A minibinder for YtxJ, edit by edit

Our starting design is a 93-residue minibinder, modelled with two helices lying against a mostly loop-built surface of the bacillithiol system redox-active protein YtxJ, from a Rhodothermaceae bacterium. Every structure and binding outcome here is computed, and none is measured.

Here is the target: MSYRSIDSTDGLQDALDQSQSEPIVLFKHSNTCDLSAMARQEMVTIDIPVFELVVQTARPLSNHIEAHFGIRHESPQVILLSEGKAIFNASHRGVTADNIHSAVSPLLAS

And here is the starting binder: SPEEERELLELIAEDFIENSESLQDRMKEAERRGDFRRLAELALDIHSHMRSHVYLNPELRRIVESRIGGRRLDERIKYVERVLRRAEERLRQ

Folding the sequences together gives this model.
């Protein structure tokens, strides 16, 4: 499964486009945060495409994501996208492979 | 450069301040509802941020204190520690 870094609305559009075919994860990562380092270790293990942004260096994109989905910014944070819509989000210690899997399971059963 | 490094530290401090304010707001709400499991989870989250950005990084602590005030930072730390202490006591029962 893919894991790529994005820092622009073009990258976000790629994620939105891919979400039409399969669930994808937007991952807000903070380079200096132990929680975010732990979250990243989880995110590199999942079988769902991950689009990572580093919040300190991609701040305009981070702000745009908050405004676009209406999900308050936190870091670390994941937003699960399906068909261009945010269907799940979790932050801090809640950013785990298990939580992503649990959120995706209903989509795969349909 | 030193200017780029300082600017990065300020962006890091800003993100910490945003996270800690959001977590504290959610802690107050969870406490008001009596949701003590959620309160403890949120307190662990904010404590982990404080460890990275305040306890273990004096330069970031100084920037944070300059932006929100040392008294406010200290009060936030005390609130988090009190919640965690009470959560630990509950687990012993």
């Amino acid at each position: 499964m893919s894991y790529r870094s994005i820092d622009s609305t073009d990258g976000l559009q790629d994620a939105l486009d891919q979400s039409q075919s399969e669930p994808i994860v937007l991952f807000k990562h903070s380079n200096t945060c132990d929680l975010s380092a732990m979250a990243r270790q989880e995110m590199v293990t999942i079988d769902i495409p991950v689009f990572e942004l580093v919040v300190q260096t991609a701040r305009p994109l981070s702000n745009h994501i908050e405004a676009h989905f209406g999900i308050r910014h936190e870091s670390p944070q994941v937003i699960l996208l399906s068909e261009g819509k945010a269907i799940f989000n979790a932050s801090h210690r809640g950013v785990t492979a298990d939580n992503i899997h649990s959120a995706v399971s209903p989509l795969l059963a349909s | 450069s030193p200017e780029e490094e300082r600017e990065l530290l300020e962006l890091i401090a800003e993100d910490f301040i945003e996270n800690s304010e959001s977590l504290q707001d959610r802690m107050k709400e969870a406490e008001r509802r009596g949701d003590f499991r959620r309160l403890a989870e949120l307190a662990l989250d904010i404590h982990s941020h404080m460890r990275s950005h305040v306890y273990l990084n004096p330069e970031l602590r100084r920037i944070v204190e300059s932006r929100i005030g040392g008294r406010r930072l200290d009060e936030r730390i005390k609130y988090v520690e009190r919640v965690l202490r009470r959560a630990e006591e509950r687990l012993r029962q």

The binder's first helix runs from the target's Q56 and R59 to its loop at R72 to S75. The second lies against the target's C33 to L35, H92 and R93. We compare each mutant with the best design so far, which I call the reference. Edited residues always belong to the binder, and the partners they touch belong to the target.

We begin with E18->K, L44->K and H49->N. In the reference, E18 makes a salt bridge with R59, L44 grazes R93, and H49 rests on H92 while hydrogen bonding to it and to the S75 backbone. So, this mutant versus the reference: it is predicted to bind far more weakly. No reliable pose emerges. A lysine facing R59 probably brings repulsion, but we can't separate that from the other edits.

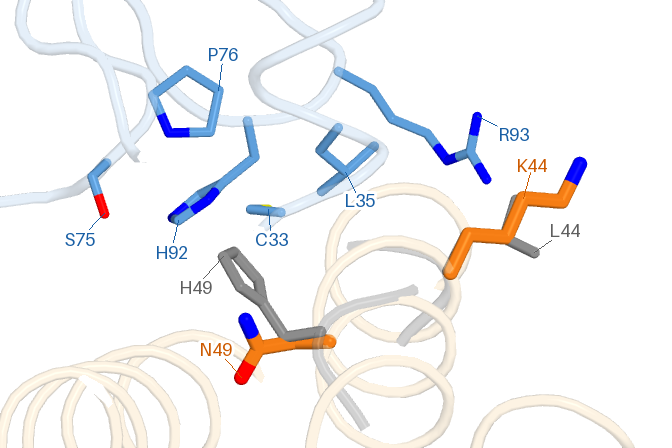
H49->N and L44->K laid onto the reference pose near target S75, H92 and R93, with old side chains gray, new ones orange and target residues blue. Only one of the repeated predictions is pictured each time, with dashes for its possible hydrogen bonds; the text counts only contacts that most of the models share.

Next come S22->Y and L23->Q. S22 sits against R72 and hydrogen bonds to E74, while L23 leans on H92. This pair on the target: a large predicted impairment. The binder can't be placed with confidence, so I can only suggest that tyrosine is too bulky for the serine's spot.

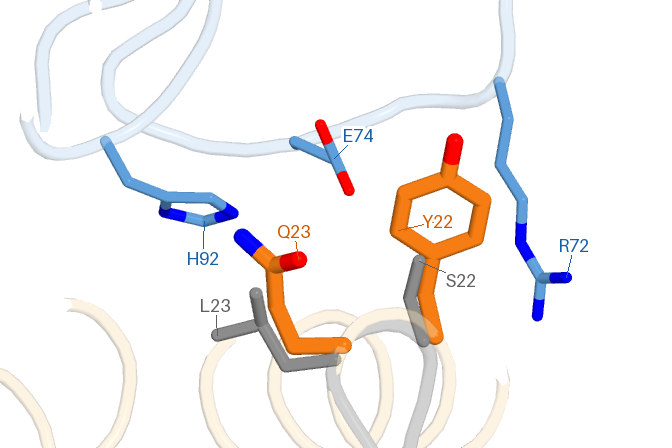
S22->Y and L23->Q laid onto the reference pose, with target R72, E74 and H92.

Now take L23->Y, R26->N and S48->Y. L23 touches H92, R26 pairs with E74, and S48 lies against L35 and hydrogen bonds to R93. I'd call this set a predicted loser for binding, by a wide margin. There is no trustworthy pose to inspect, though giving up a salt bridge and forcing a ring into a serine's place could both hurt.

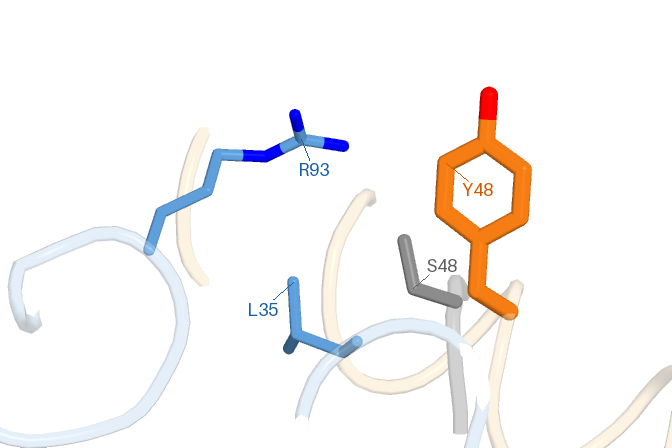
S48->Y with target L35 and R93.

Here is a single edit, H49->F, at the histidine that hydrogen bonds to H92 and the S75 backbone. For the binder carrying it, predicted association is strongly disfavored relative to the reference. The phenylalanine nestles against C33 and H92 but makes neither hydrogen bond. Other bonds shift too, with binder D15 losing its link to target H73 and binder E18 gaining one. I infer that this site needs the histidine's polar nitrogens as well as its ring.

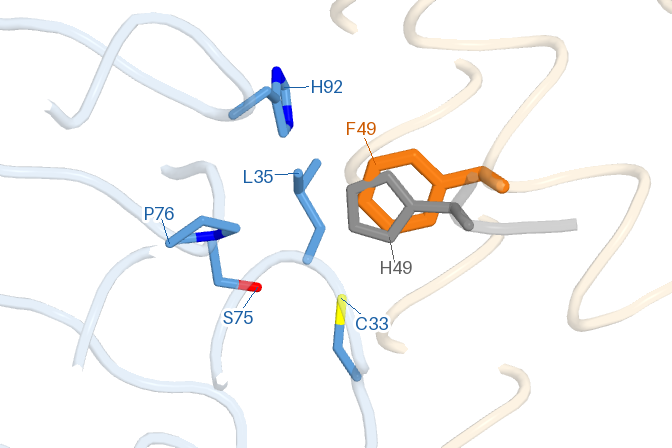
H49->F with target C33, L35, S75, P76 and H92.

Consider N19->H with S22->K. N19 fits against E74 and H92 and hydrogen bonds to both the side chain and backbone of S75; S22 contacts R72 and E74. Against the reference, this mutant is expected to bind much more weakly. Its placement is uncertain. Histidine may not reproduce the asparagine's bonding geometry, and lysine brings a positive charge close to R72.

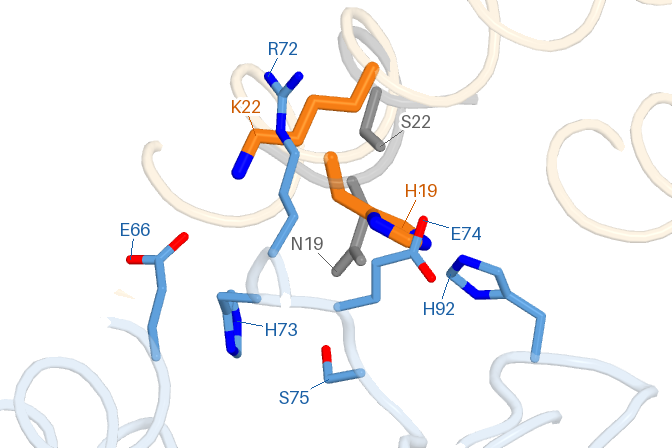
N19->H and S22->K laid onto the reference pose, with target R72, E74, S75 and H92.

L11->M and L44->T change two leucines that only brush the target, at Q56 and R93 respectively. These edits on the target: probable impairment, according to the prediction. M11 skims Q56 and R59, T44 settles against R93, and binder E18 picks up target H73. Those contacts don't explain the decline.

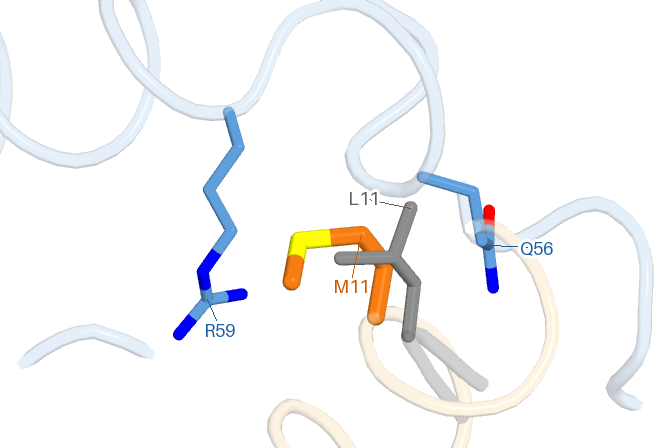
L11->M with target Q56 and R59.

What about E18->D and N19->W? E18 pairs with R59, and N19 is the hydrogen-bonding partner of S75. I'd call this pair a heavy loser for predicted binding. The model finds no convincing arrangement. My suspicion falls on the tryptophan, a large ring replacing a small amide between E74 and H92, although this mutant doesn't isolate it.

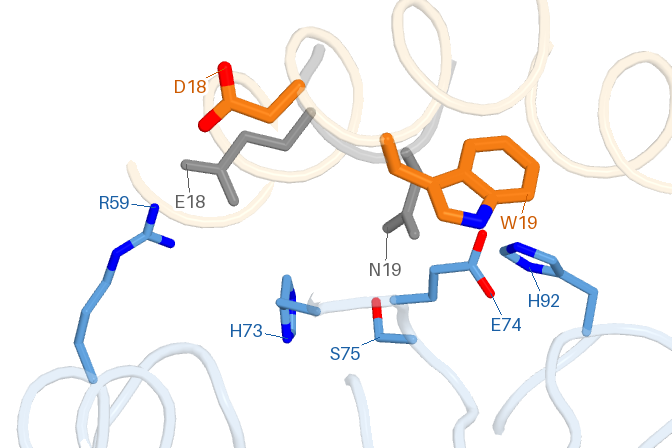
N19->W and E18->D laid onto the reference pose, with target R59, E74, S75 and H92.

We turn to L8->Y and E21->D. L8 rests on Q56, and E21 has no lasting contact with the target. For this binder, computed association is favored over the reference. Y8 keeps the Q56 contact and adds a hydrogen bond to N31, while D21 just reaches R72. Elsewhere, binder L44 gains a backbone hydrogen bond with target R93 as binder D45 loses one. The tyrosine's new bond is a plausible contributor, but the edits came together. We carry both forward in the new reference.

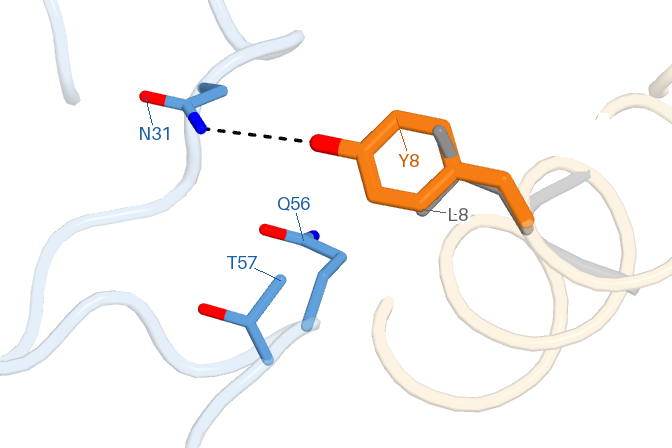
L8->Y with target N31, Q56 and T57.

On that background we try L11->F, I12->L and D45->Q. Here L11 lies against Q56, I12 against T32 and Q56, and D45 against H92 and R93, with a salt bridge to the arginine. So, mutant versus reference: far weaker modelled binding. No dependable pose results. Removing the charge that faces R93 could be costly, as could reshaping two side chains beside Q56.

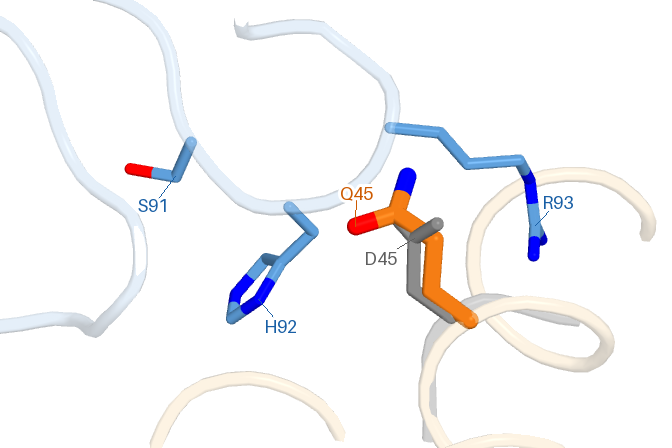
D45->Q laid onto the reference pose, with target S91, H92 and R93.

Next are N19->H, S22->A and L44->W. N19 hydrogen bonds to S75, S22 to E74, and the L44 backbone to R93. This trio on the target: a severe computed impairment. We get no clear picture of the complex. Both mutants containing N19->H fare badly, which suggests the asparagine matters, but both also remove the serine at position 22.

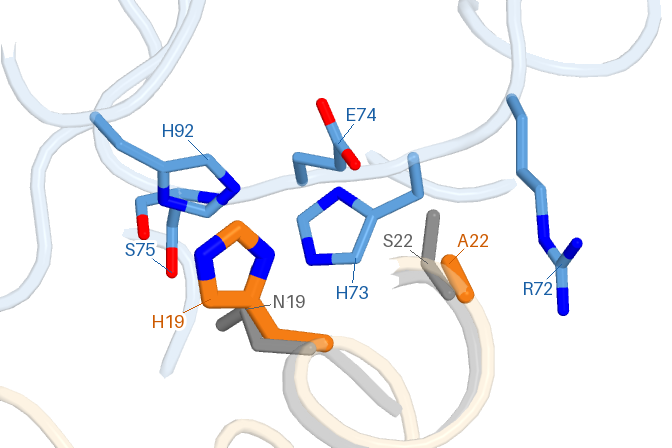
N19->H and S22->A laid onto the reference pose, with target R72, E74, S75 and H92.

Now we have L11->K, E18->S and E41->Q. L11 touches Q56, E18 pairs with R59 and lies against H73, and E41 has no regular partner. I'd call these edits a big loser for expected binding. The pose is again unresolved. Each edit makes the binder more positive, which probably suits this arginine-bearing surface poorly, and serine cannot form the salt bridge.

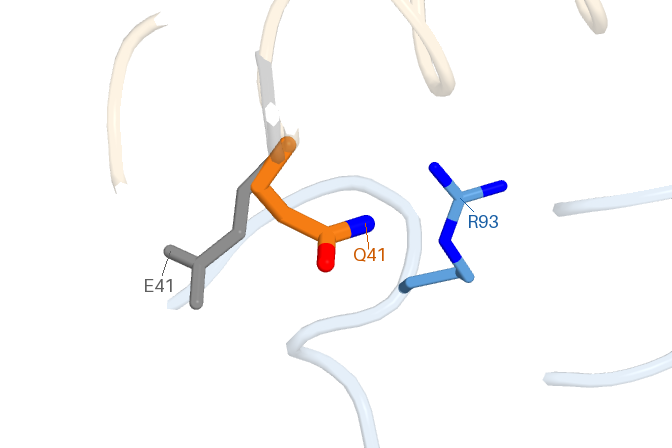
E41->Q laid onto the reference pose, with target R93.

Take S52->N on its own. In the current reference, S52 makes only glancing contact with T32, C33 and D34. With this edit, predicted association is favored over the reference. N52 presses against C33 and D34 and hydrogen bonds to both the side chain and backbone of D34. Binder H53 gains a bond to the target's T32 backbone, while binder I12 slips off target Q56. The longer amide seems to span a gap that serine bridges poorly. N52 joins Y8 and D21 in the reference.

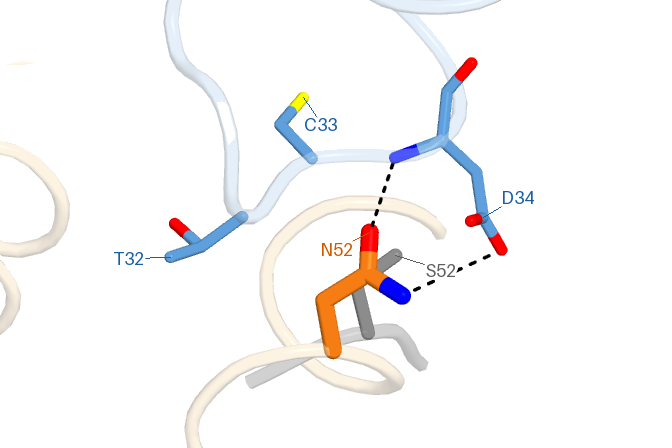
S52->N with target T32, C33 and D34.

The next mutant combines I12->S, E18->D and I46->A. I12 sits on T32, E18 contacts R59 and H73, and I46 has no consistent target contact. So, this mutant versus the reference: it is predicted to bind tighter. S12 hydrogen bonds to Q56, D18 keeps the R59 salt bridge while leaving H73, and A46 still has no partner. Binder L11 and D15 gain packing against target Q56 and V55 respectively, though binder E14 loses its packing on target R59. Smaller side chains may let the helix seat better, but no single edit can take the credit. All three go into the reference.

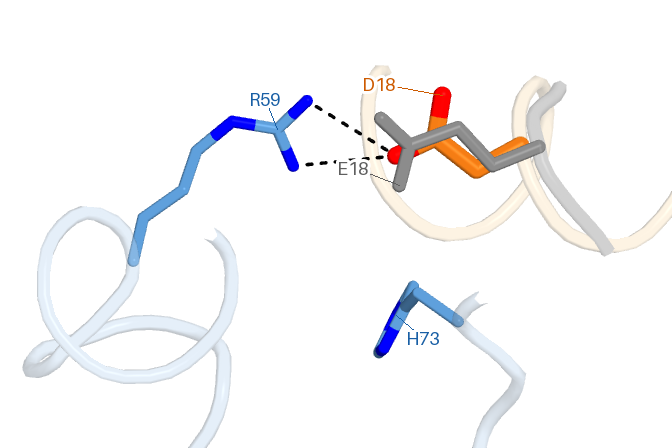
E18->D with target R59 and H73.

Now consider N19->I and L23->H. Both original residues touch H92, and N19 also holds S75 by hydrogen bonds. This pair on the target: a large impairment in the prediction. The binder finds no well-defined position. Isoleucine's side chain cannot hydrogen bond, so losing the S75 links is a likely cause, though the histidine may contribute.

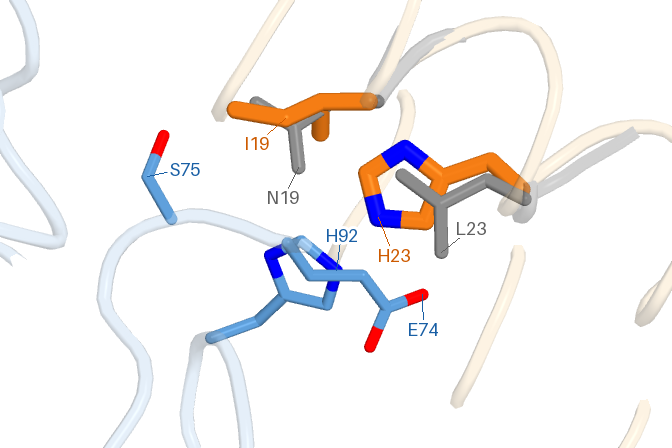
N19->I and L23->H laid onto the reference pose, with target E74, S75 and H92.

Y8->H changes the ring that lies on Q56 and hydrogen bonds to N31. I'd call it neutral for predicted binding. H8 makes both of those contacts, and binder D18 picks up target H73. Apparently either polar ring can do this job. The reference keeps Y8.

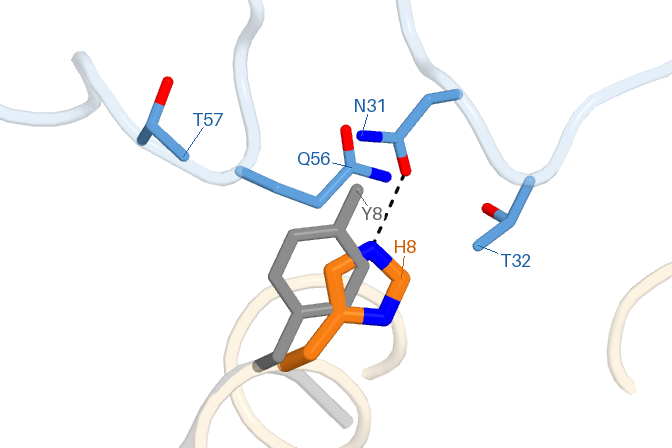
Y8->H with target N31, T32, Q56 and T57.

Then there is L23->A, at the leucine resting on H92. For this binder, modelled association is on par with the reference. A23 no longer keeps contact with the target, and target H92 trades its hydrogen bond with binder H49 for one with binder N19. The leucine's contact looks dispensable, so the earlier losses involving this position may reflect the accompanying edits or the particular replacements. The reference keeps L23.

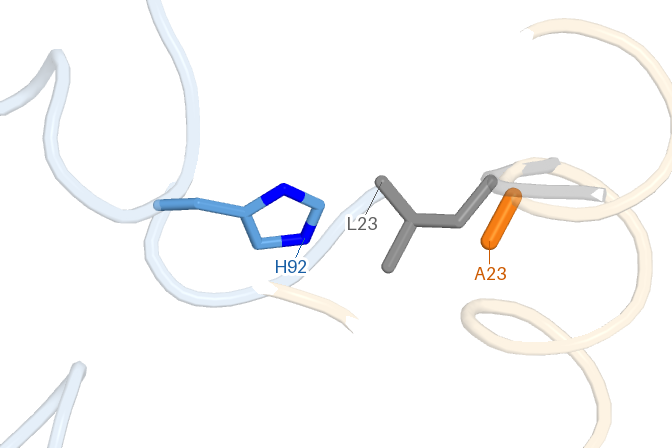
L23->A with target H92.

Now take Y8->Q with R51->H. Y8 engages N31 and Q56, and R51 forms a salt bridge with D34. Against the reference, this mutant is computed to bind far more weakly. Q8 only skims N31, Q56 and T57, and H51 has no stable partner. Binder S48 also lets go of target L35 and R93, although new contacts appear elsewhere, including one from binder S12 to target T32. Loosening both helices at once probably explains the drop, and neither edit is kept.

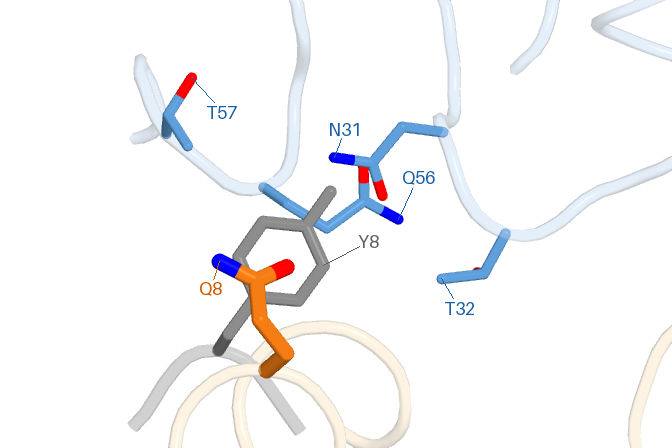
Y8->Q with target N31, T32, Q56 and T57.

The best design overall therefore carries L8->Y, I12->S, E18->D, E21->D, I46->A and S52->N. It is predicted to bind far better than the starting design, and its interface is modelled with confidence.

Here is its sequence: SPEEEREYLELSAEDFIDNSDSLQDRMKEAERRGDFRRLAELALDAHSHMRNHVYLNPELRRIVESRIGGRRLDERIKYVERVLRRAEERLRQ

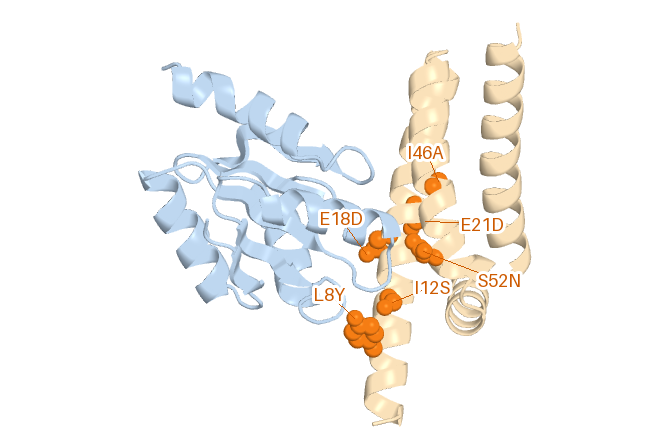
The whole final complex, with the target pale blue, the binder pale orange and the side chains that differ from the start as orange spheres.

So what does this target want from a binder? The predictions favor compact polar side chains that hydrogen bond to its exposed backbone and nearby side chains. At the center, that means binder N19 and H49 facing target S75 and H92, and binder N52 facing target D34. Single edits support the choices at 49 and 52; the case for N19 rests on combined edits, all with large predicted losses. At binder position 8 they favor a polar ring, tyrosine or histidine, reaching target N31 and Q56. The best design also has small hydrogen-bonding serines at 12, 22 and 48, while position 23 can be leucine or alanine.

Around that center, the favored models match charges: binder E14 and D18 with target R59, binder D25 with target R72, binder D45 with target R93, and binder R26 and R51 with target E74 and D34 respectively. The predictions argue directly against phenylalanine at binder position 49. With less certainty, because those edits came in groups, they also argue against replacing N19, putting bulky residues at 22 or 48, and removing or reversing the binder's paired charges.